# Fitting a minibinder to a bacterial DUF4398 protein

How do you grip a surface where acids, bases and glutamines crowd around a few exposed leucines? Each polar group that a binder covers gives up water and needs a partner in return, and each charge has to suit its neighbours. That is the problem posed by this largely helical site on a bacterial DUF4398 domain-containing protein.

The target sequence: MKKIILLFLFTASLTINGQVHCDDANAYLVSAYSHVKTSYEANNISHLKYYANRSVESFKLAQTELDICDCVEAKKLADKSMKLLVQVDDAETYEDGRFFVKRARELSKECVIEIDKCSIASDSDEGTASSTEDSNDLDELQQEQLKLQQQQEALLLKAEQIKSRLAEQKERALLIEKKELILSYENVLTSNIEMYNKSLDDCDCEQQAINNITSPSDISEKSFEDIKKHYIANLKALASKYLSKLNACK

The starting binder, a 90-residue design with three helices: MSPRAERMVRQLLEAMEQLLREIIELAELGEGDIRETIELKAGRVKRRIEASREAVANEPNEIILLRKLLRAHSRIIELVREGAELLGRQ

Predicted starting complex, target first:
């Protein structure tokens, strides 16, 4: 009886170790897929090769775990993907390299799906094989459920705090963007006034100089649309004033 | 299955669905690679919920079923925590 229990615990340990390798493989395969996507999006052969090589490095790490993780289809897809990606290093043209990367990207996506199936299946089997001190009694299982519910509630509160901070950061970033746009518009207006006044001076229209435009103090409180409309109106007014000044030149 | 176990199963599935909705919201707030990574984790959450519903349909032993669901819930909590932490670095 004790020898049977020891054998059962030993078997459960092996199952847990196999799942760790599938989870690690999953993480490496997700990284490999991310790198091959970046490679496919590259706009030159140098970046294409760099990210393809990064993907190969991730696949090599995944292979170590896949050799232990019993997930035949994921291993097959990972091997095919890596075989394509190693050919990218020898590609002579961007198009030739991209051909291999495109195919590897497709296979890598399927590979991530397949390893995830294996990771989920291993968790289900582990739950049935696991020795538990708190799992043979509904009272103990219900205490664990309450504990997980408390963890979930704390997580949801933390997530809400993160959402609030992102909303504040986004609002602040929009205000900065708005201020930069206003400054850009003011710089263009100032530059145009300088150019118009130089032209007027070159034409001996000494008293027709255009004065600088004063910015409204509350322009940053307006919407992006209203700021743009205000800027367009100022440009039109400035051009009209310049034309008027030219016409008054003798 | 006892009425108490039935309530526990229902509550676990509801908690998992709440977490799925949460990680989908987190993904929508993510940008670029962060969004894509959280979307992958959301897919894993969805597949674990599907496996949990399959277990409910196929596992007659309420203790074994509840162990499976509690483990799935714990794994889903971790996936959502990882997604929230990624988003917090954005």
């Amino acid at each position: 009886m004790k020898k049977i229990i020891l054998l059962f615990l030993f078997t459960a340990s092996l199952t847990i170790n196999g799942q760790v390798h599938c989870d690690d493989a999953n993480a490496y395969l997700v990284s490999a897929y991310s790198h091959v996507k970046t490679s496919y999006e590259a706009n030159n052969i140098s970046h294409l090769k760099y990210y393809a090589n990064r993907s190969v490095e991730s696949f090599k790490l995944a292979q170590t775990e896949l050799d232990i993780c019993d997930c035949v289809e994921a291993k097959k897809l990972a091997d095919k993907s890596m075989k394509l990606l190693v050919q990218v290093d020898d590609a002579e043209t961007y198009e030739d390299g991209r051909f291999f990367v495109k195919r590897a990207r497709e296979l890598s996506k399927e590979c991530v799906i397949e390893i995830d199936k294996c990771s989920i299946a291993s968790d289900s089997d582990e739950g049935t094989a696991s020795s538990t001190e708190d799992s043979n009694d509904l009272d103990e299982l219900q205490q664990e459920q309450l504990k997980l519910q408390q963890q979930q509630e704390a997580l949801l509160l933390k997530a809400e705090q993160i959402k609030s901070r992102l909303a504040e950061q986004k609002e602040r970033a929009l205000l900065i963007e708005k201020k930069e746009l206003i400054l850009s518009y003011e710089n263009v207006l100032t530059s145009n006034i300088e150019m118009y006044n130089k032209s007027l001076d070159d034409c001996d229209c000494e008293q027709q100089a255009i004065n600088n435009i004063t910015s409204p103090s509350d322009i940053s409180e307006k919407s992006f649309e209203d700021i743009k409309k205000h800027y367009i109106a100022n440009l039109k007014a400035l051009a009209s004033k310049y034309l008027s000044k030219l016409n008054a030149c003798k | 299955m006892s009425p108490r176990a039935e309530r526990m199963v229902r509550q676990l599935l509801e908690a998992m669905e709440q977490l799925l909705r949460e990680i989908i919201e987190l993904a929508e707030l993510g940008e670029g690679d962060i969004r894509e990574t959280i979307e992958l984790k959301a897919g894993r959450v969805k597949r674990r919920i599907e496996a949990s519903r399959e277990a409910v349909a196929n596992e007659p032993n309420e203790i074994i079923l509840l162990r499976k669901l509690l483990r799935a819930h714990s794994r889903i909590i971790e996936l959502v925590r990882e997604g929230a932490e990624l988003l917090g670095r954005q």

All structures here are computer models, and the effects on binding are predicted from them, not measured. Each mutant is made from the running best and compared with it.

## The leucine and glutamine stretch

What happens if we change histidine 73 to tyrosine, in the binder's third helix?

Prediction: The ranking is essentially unchanged. His73 rests against target Leu148 and hydrogen-bonds to Gln152. Tyrosine, another ring with a polar group, does both and adds packing against Gln149 and Gln152. Binder Leu70 loses touch with Leu148, which may offset the gain. His73 stays.

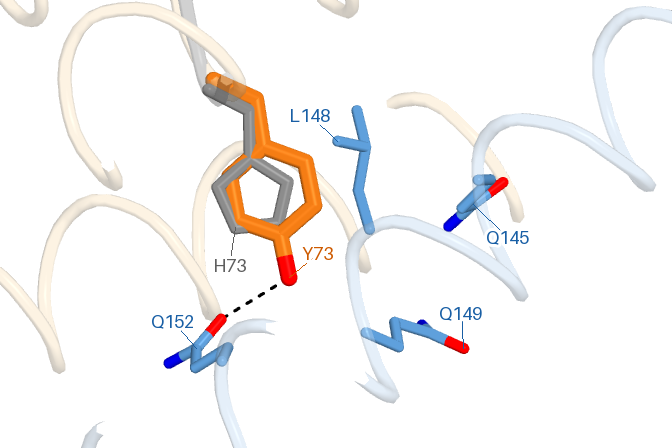
Histidine 73 to tyrosine near target Leu148, Gln149 and Gln152, with the old side chain gray, the new one orange and target residues blue. Here and below, any dashes link polar atoms that lie close in one sampled model; a bond that most other predictions lack is treated as absent in the text.

How does glutamate 22 to tyrosine fare in the first helix?

Prediction: The substitution is tolerated, without a gain. Both side chains lie against target Leu156, but a salt bridge to target Lys163 gives way to a hydrogen bond with Glu160. The trade appears even, and the starting design remains the running best.

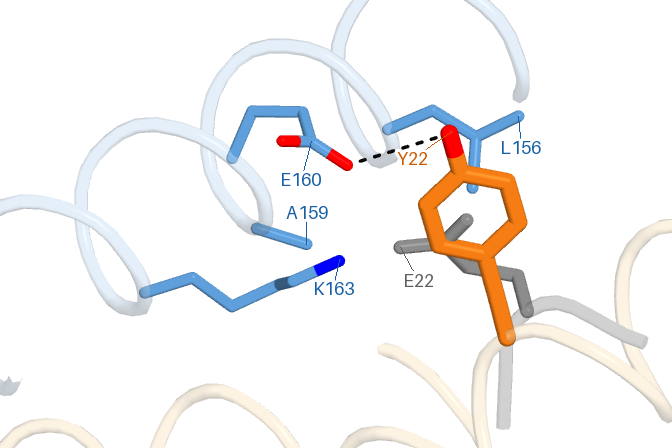
Glutamate 22 to tyrosine beside target Leu156, Glu160 and Lys163.

## Around target Lys37

What about threonine 37 to aspartate in the second helix, together with glutamate 62 to proline in the third?

Prediction: The modelled interface improves. Binder Thr37 has no stable partner, whereas Asp37 forms a salt bridge with target Lys37. Binder Glu36 releases that lysine and engages target Tyr33, Arg105 and Lys109. Glu62 only grazes target Leu138, and Pro62 makes no consistent contact in this model.

Better charge pairing is a plausible explanation, though proline could also help by restraining the backbone near the start of its helix. Neither substitution is tested alone, and both enter the running best.

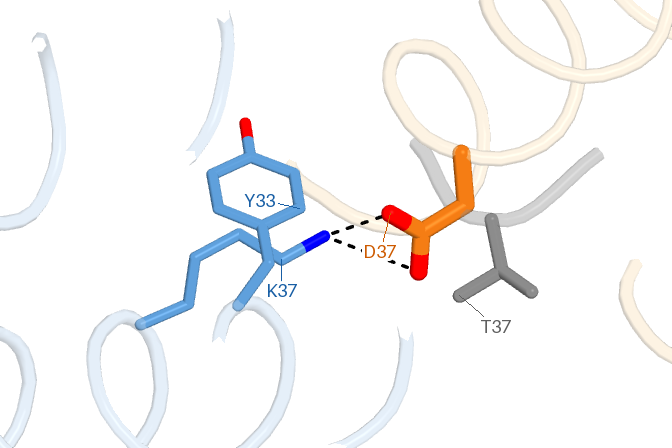
Threonine 37 to aspartate near target Tyr33 and Lys37.

## Along the target's long helix

Does arginine 4 to alanine, early in the first helix, change the picture?

Prediction: The ranking hardly moves. Arg4 lies against target Leu138 and Asp139, with a salt bridge to Asp139 and a hydrogen bond to Gln142. Alanine merely brushes Leu138 and Gln142. Polar bonds at an edge compete with water, perhaps explaining why losing them costs so little. Arg4 is retained.

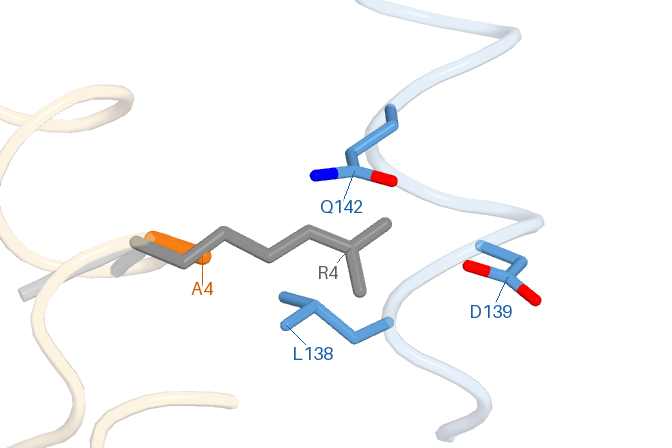
Arginine 4 to alanine beside target Leu138, Asp139 and Gln142.

What does alanine 15 to tryptophan do further along that helix?

Prediction: The effect is neutral. The binder's backbone hydrogen bond to target Gln152 survives, and the large ring settles against Gln145, Gln149 and Gln152. Covering polar amides probably offers little hydrophobic reward, and Ala15 stays.

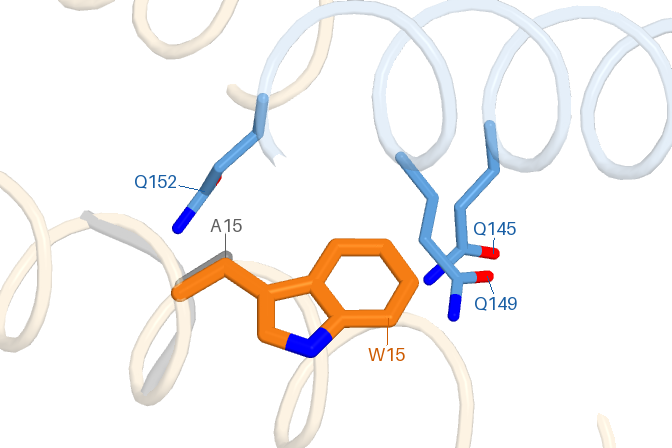
Alanine 15 to tryptophan among target Gln145, Gln149 and Gln152.

How does the third helix respond to leucine 66 to glycine plus serine 74 to alanine?

Prediction: This mutant ranks level with the running best and is set aside. Gly66 gives up most of the leucine's contact with target Leu141, while Ala74 meets Leu148 as serine does. Alanine favors helices and glycine does not, so opposing effects may be hidden here.

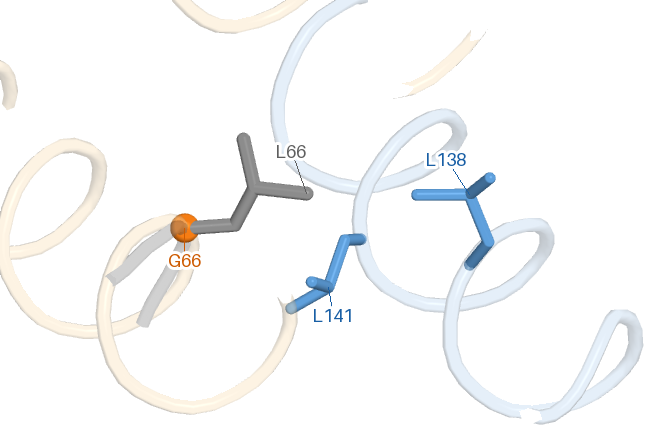
Leucine 66 to glycine near target Leu138 and Leu141.

Back in the first helix, what comes of leucine 19 to glutamine with glutamate 22 to arginine?

Prediction: The pair is tolerated but brings no advantage. Binder Gln19 takes over the leucine's contact with target Gln152. Arg22 still touches Leu156 but cannot pair with the positive Lys163. As with tyrosine at 22, that salt bridge seems dispensable. Neither substitution is kept.

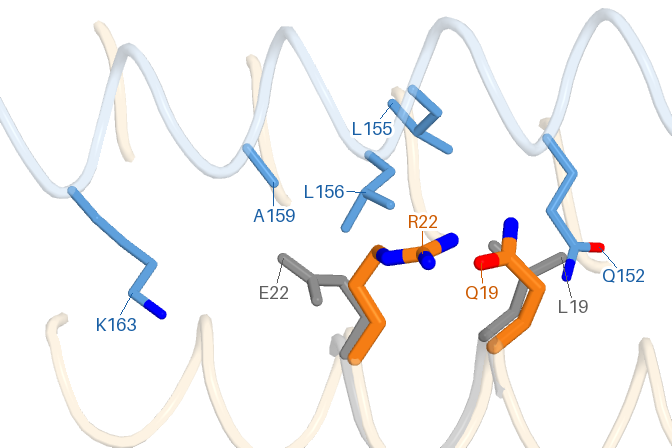
Leucine 19 to glutamine and glutamate 22 to arginine, facing target Gln152, Leu156 and Lys163.

And leucine 19 to phenylalanine on its own?

Prediction: The modelled interface neither improves nor deteriorates. The ring extends the contact from target Gln152 to Leu155 and Leu156, while binder Gln18 loses its contact with Leu156. Packing may simply be redistributed, and Leu19 stays.

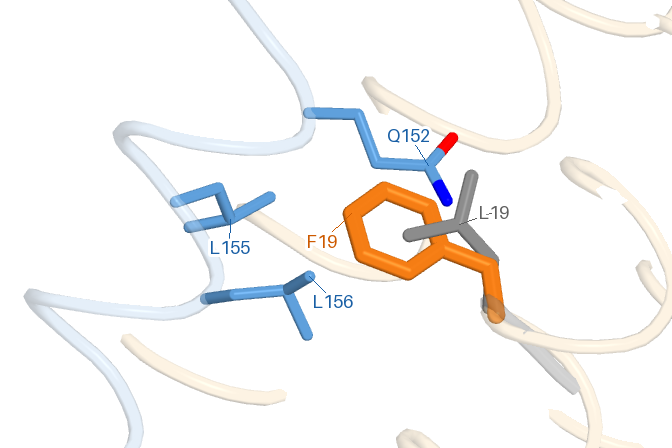
Leucine 19 to phenylalanine against target Gln152, Leu155 and Leu156.

## The charged face and the neighbouring leucines

What follows from glutamate 36 to glutamine in the second helix, combined with valine 80 to tyrosine in the third?

Prediction: The combination is expected to diminish binding. Gln36 keeps neither the glutamate's salt bridges to target Arg105 and Lys109 nor its hydrogen bond to Tyr33. Tyr80 reaches beyond the valine's partner, target Leu155, to Leu156 and Ala159. The lost charge is the likelier culprit, but crowding by tyrosine cannot be excluded. Both are dropped.

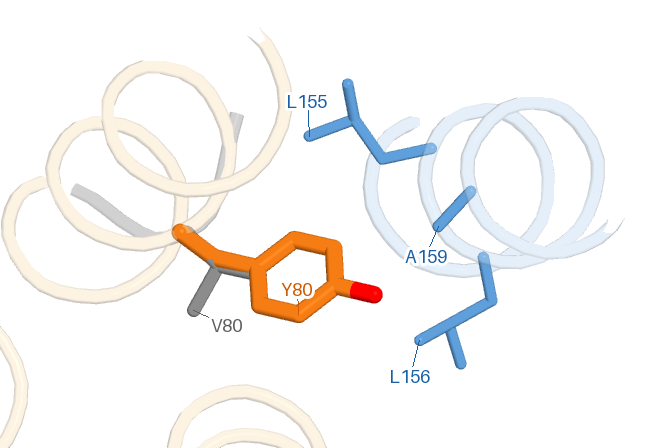
Valine 80 to tyrosine near target Leu155, Leu156 and Ala159.

In the same two helices, what about arginine 47 to tyrosine with leucine 70 to glycine?

Prediction: The mutant ranks worse and is discarded. Tyr47 preserves contact with target Lys117 and Ile120 but loses the arginine's salt bridge to Asp116. Leu70 nestles among target Leu141, Glu144, Gln145 and Leu148, whereas glycine scarcely reaches Leu148. Either the missing charge or the emptied space could be responsible.

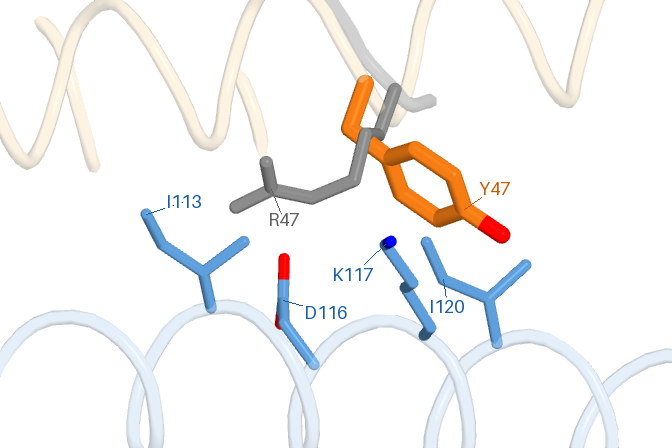
Arginine 47 to tyrosine beside target Asp116, Lys117 and Ile120.

How does leucine 29 to aspartate fare, late in the first helix?

Prediction: The effect is negligible. Leu29 leans on target Lys163, while aspartate only skims Lys163 and Leu166. Despite the opposite charges, no salt bridge forms. This rim position seems to contribute little, and leucine stays.

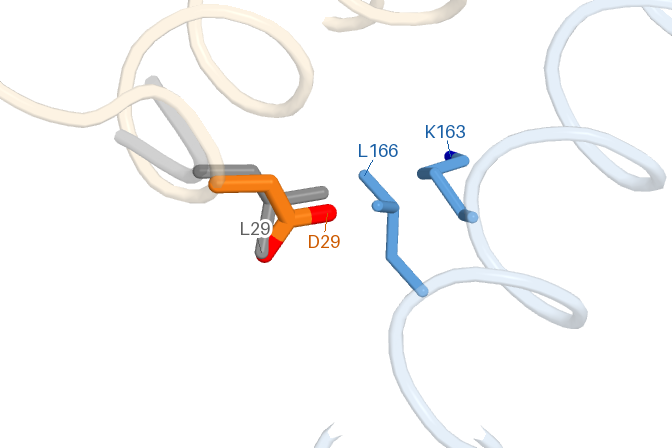
Leucine 29 to aspartate near target Lys163 and Leu166.

## Target Asp116 and the flanking contacts

What happens with arginine 44 to serine in the second helix?

Prediction: The substitution is expected to boost binding. Arg44 presses against target Asp116 and forms a salt bridge with it, which serine replaces with a hydrogen bond. Binder Arg48 regains a salt bridge to target Asp123, and binder Arg67 and Lys68 settle against target Leu141 and Ser124, although Arg47 loses some packing.

With Arg47 and Arg48 close by, a small neutral residue may ease crowding among positive charges while still satisfying Asp116. Ser44 joins the running best.

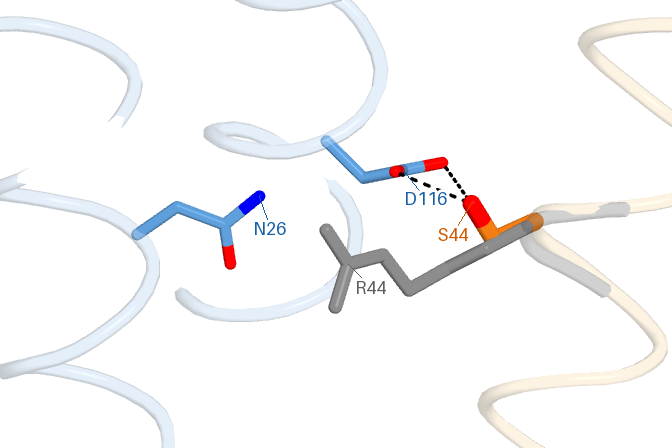
Arginine 44 to serine near target Asn26 and Asp116.

What of glutamine 18 to alanine in the first helix, alongside isoleucine 63 to asparagine in the third?

Prediction: The ranking holds steady. Ala18 loses the glutamine's hydrogen bond to target Gln152 and its contact with Leu156. Ile63 touches target Glu133, Asp137, Leu138 and Leu141, of which asparagine keeps only Glu133. The contacts do not explain why so much loss is tolerated. Neither substitution is adopted.

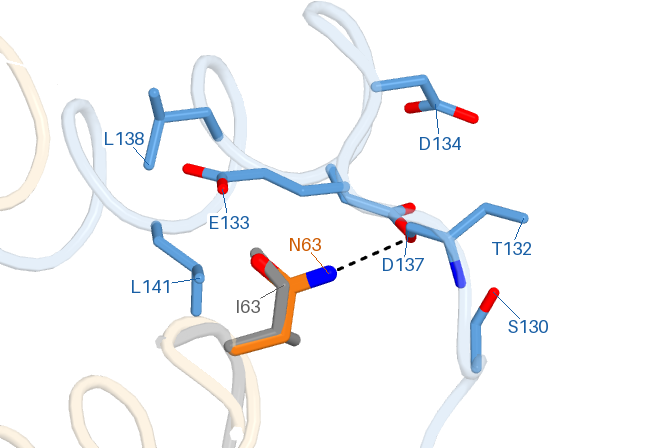
Isoleucine 63 to asparagine near target Glu133, Asp137, Leu138 and Leu141.

How does serine 44 to aspartate compare in the second helix?

Prediction: The effect is negative. A hydrogen bond to target Asp116 is replaced by a close approach between like charges. Binder Glu36 also loses its bonds to target Tyr33, Arg105 and Lys109, suggesting that repulsion unsettles the helix well beyond the substitution. Ser44 stays.

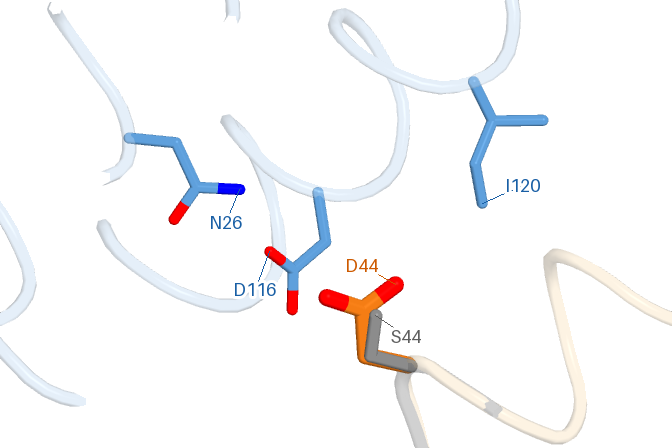
Serine 44 to aspartate near target Asn26, Asp116 and Ile120.

What results from leucine 12 to histidine in the first helix, with arginine 75 to tyrosine in the third?

Prediction: The pair is tolerated, with no improvement. His12 rests on target Gln145 just as leucine does. Tyr75 abandons the arginine's salt bridges to target Asp23 and Asp123 and only brushes Asn26. Those bridges may be too exposed to matter much. The running best is unchanged.

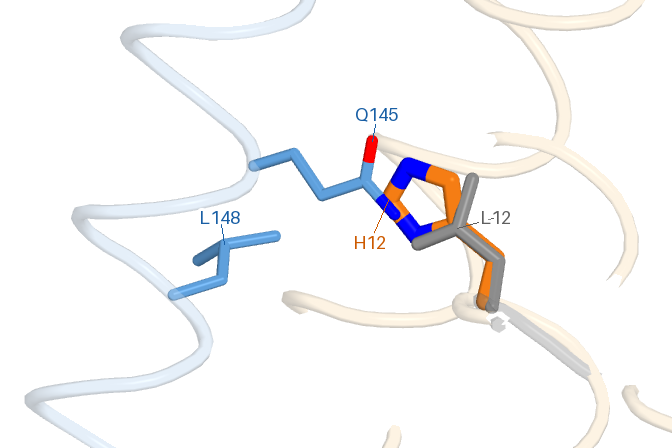
Leucine 12 to histidine beside target Gln145 and Leu148.

## What this target wants

The best design overall carries threonine 37 to aspartate, glutamate 62 to proline and arginine 44 to serine. It ranks far better than the start, and its interface is predicted with confidence.

Its sequence: MSPRAERMVRQLLEAMEQLLREIIELAELGEGDIREDIELKAGSVKRRIEASREAVANEPNPIILLRKLLRAHSRIIELVREGAELLGRQ

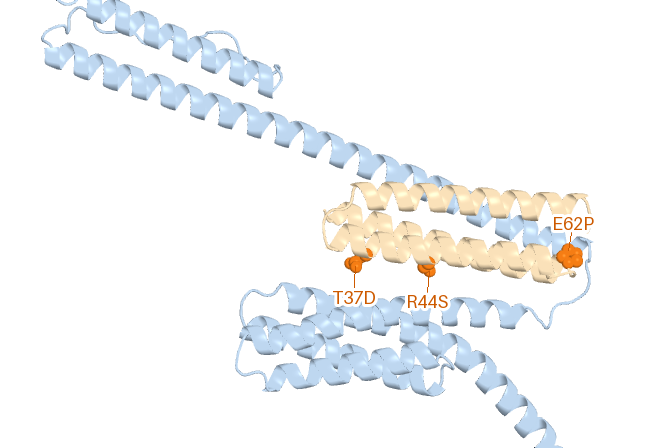
The final complex, with the target pale blue, the binder pale orange and side chains that differ from the start as orange spheres.

The predictions favor matching charge patch by patch along the binder's second helix. Acids at binder positions 36 and 37 suit target Arg105, Lys109 and Lys37. Opposite target Asp116, they favor a small neutral hydrogen-bonder at 44, with Arg47 and Arg48 supplying the positive charge.

On the third helix, binder Leu70, Ile77, Val80 and Leu87 cover the hydrophobic strip from target Leu141 to Leu166, and are sensible places to keep nonpolar side chains. The evidence for positions 36, 37, 47, 70 and 80 comes from paired substitutions, so their individual shares remain uncertain.

The first-helix positions tested are permissive, and aromatic rings at 15, 19, 22 or 73 bring no predicted gain. The models argue against an acid at 44, and suggest caution about neutralizing Glu36 or Arg47, enlarging Val80 or stripping away the side chain of Leu70.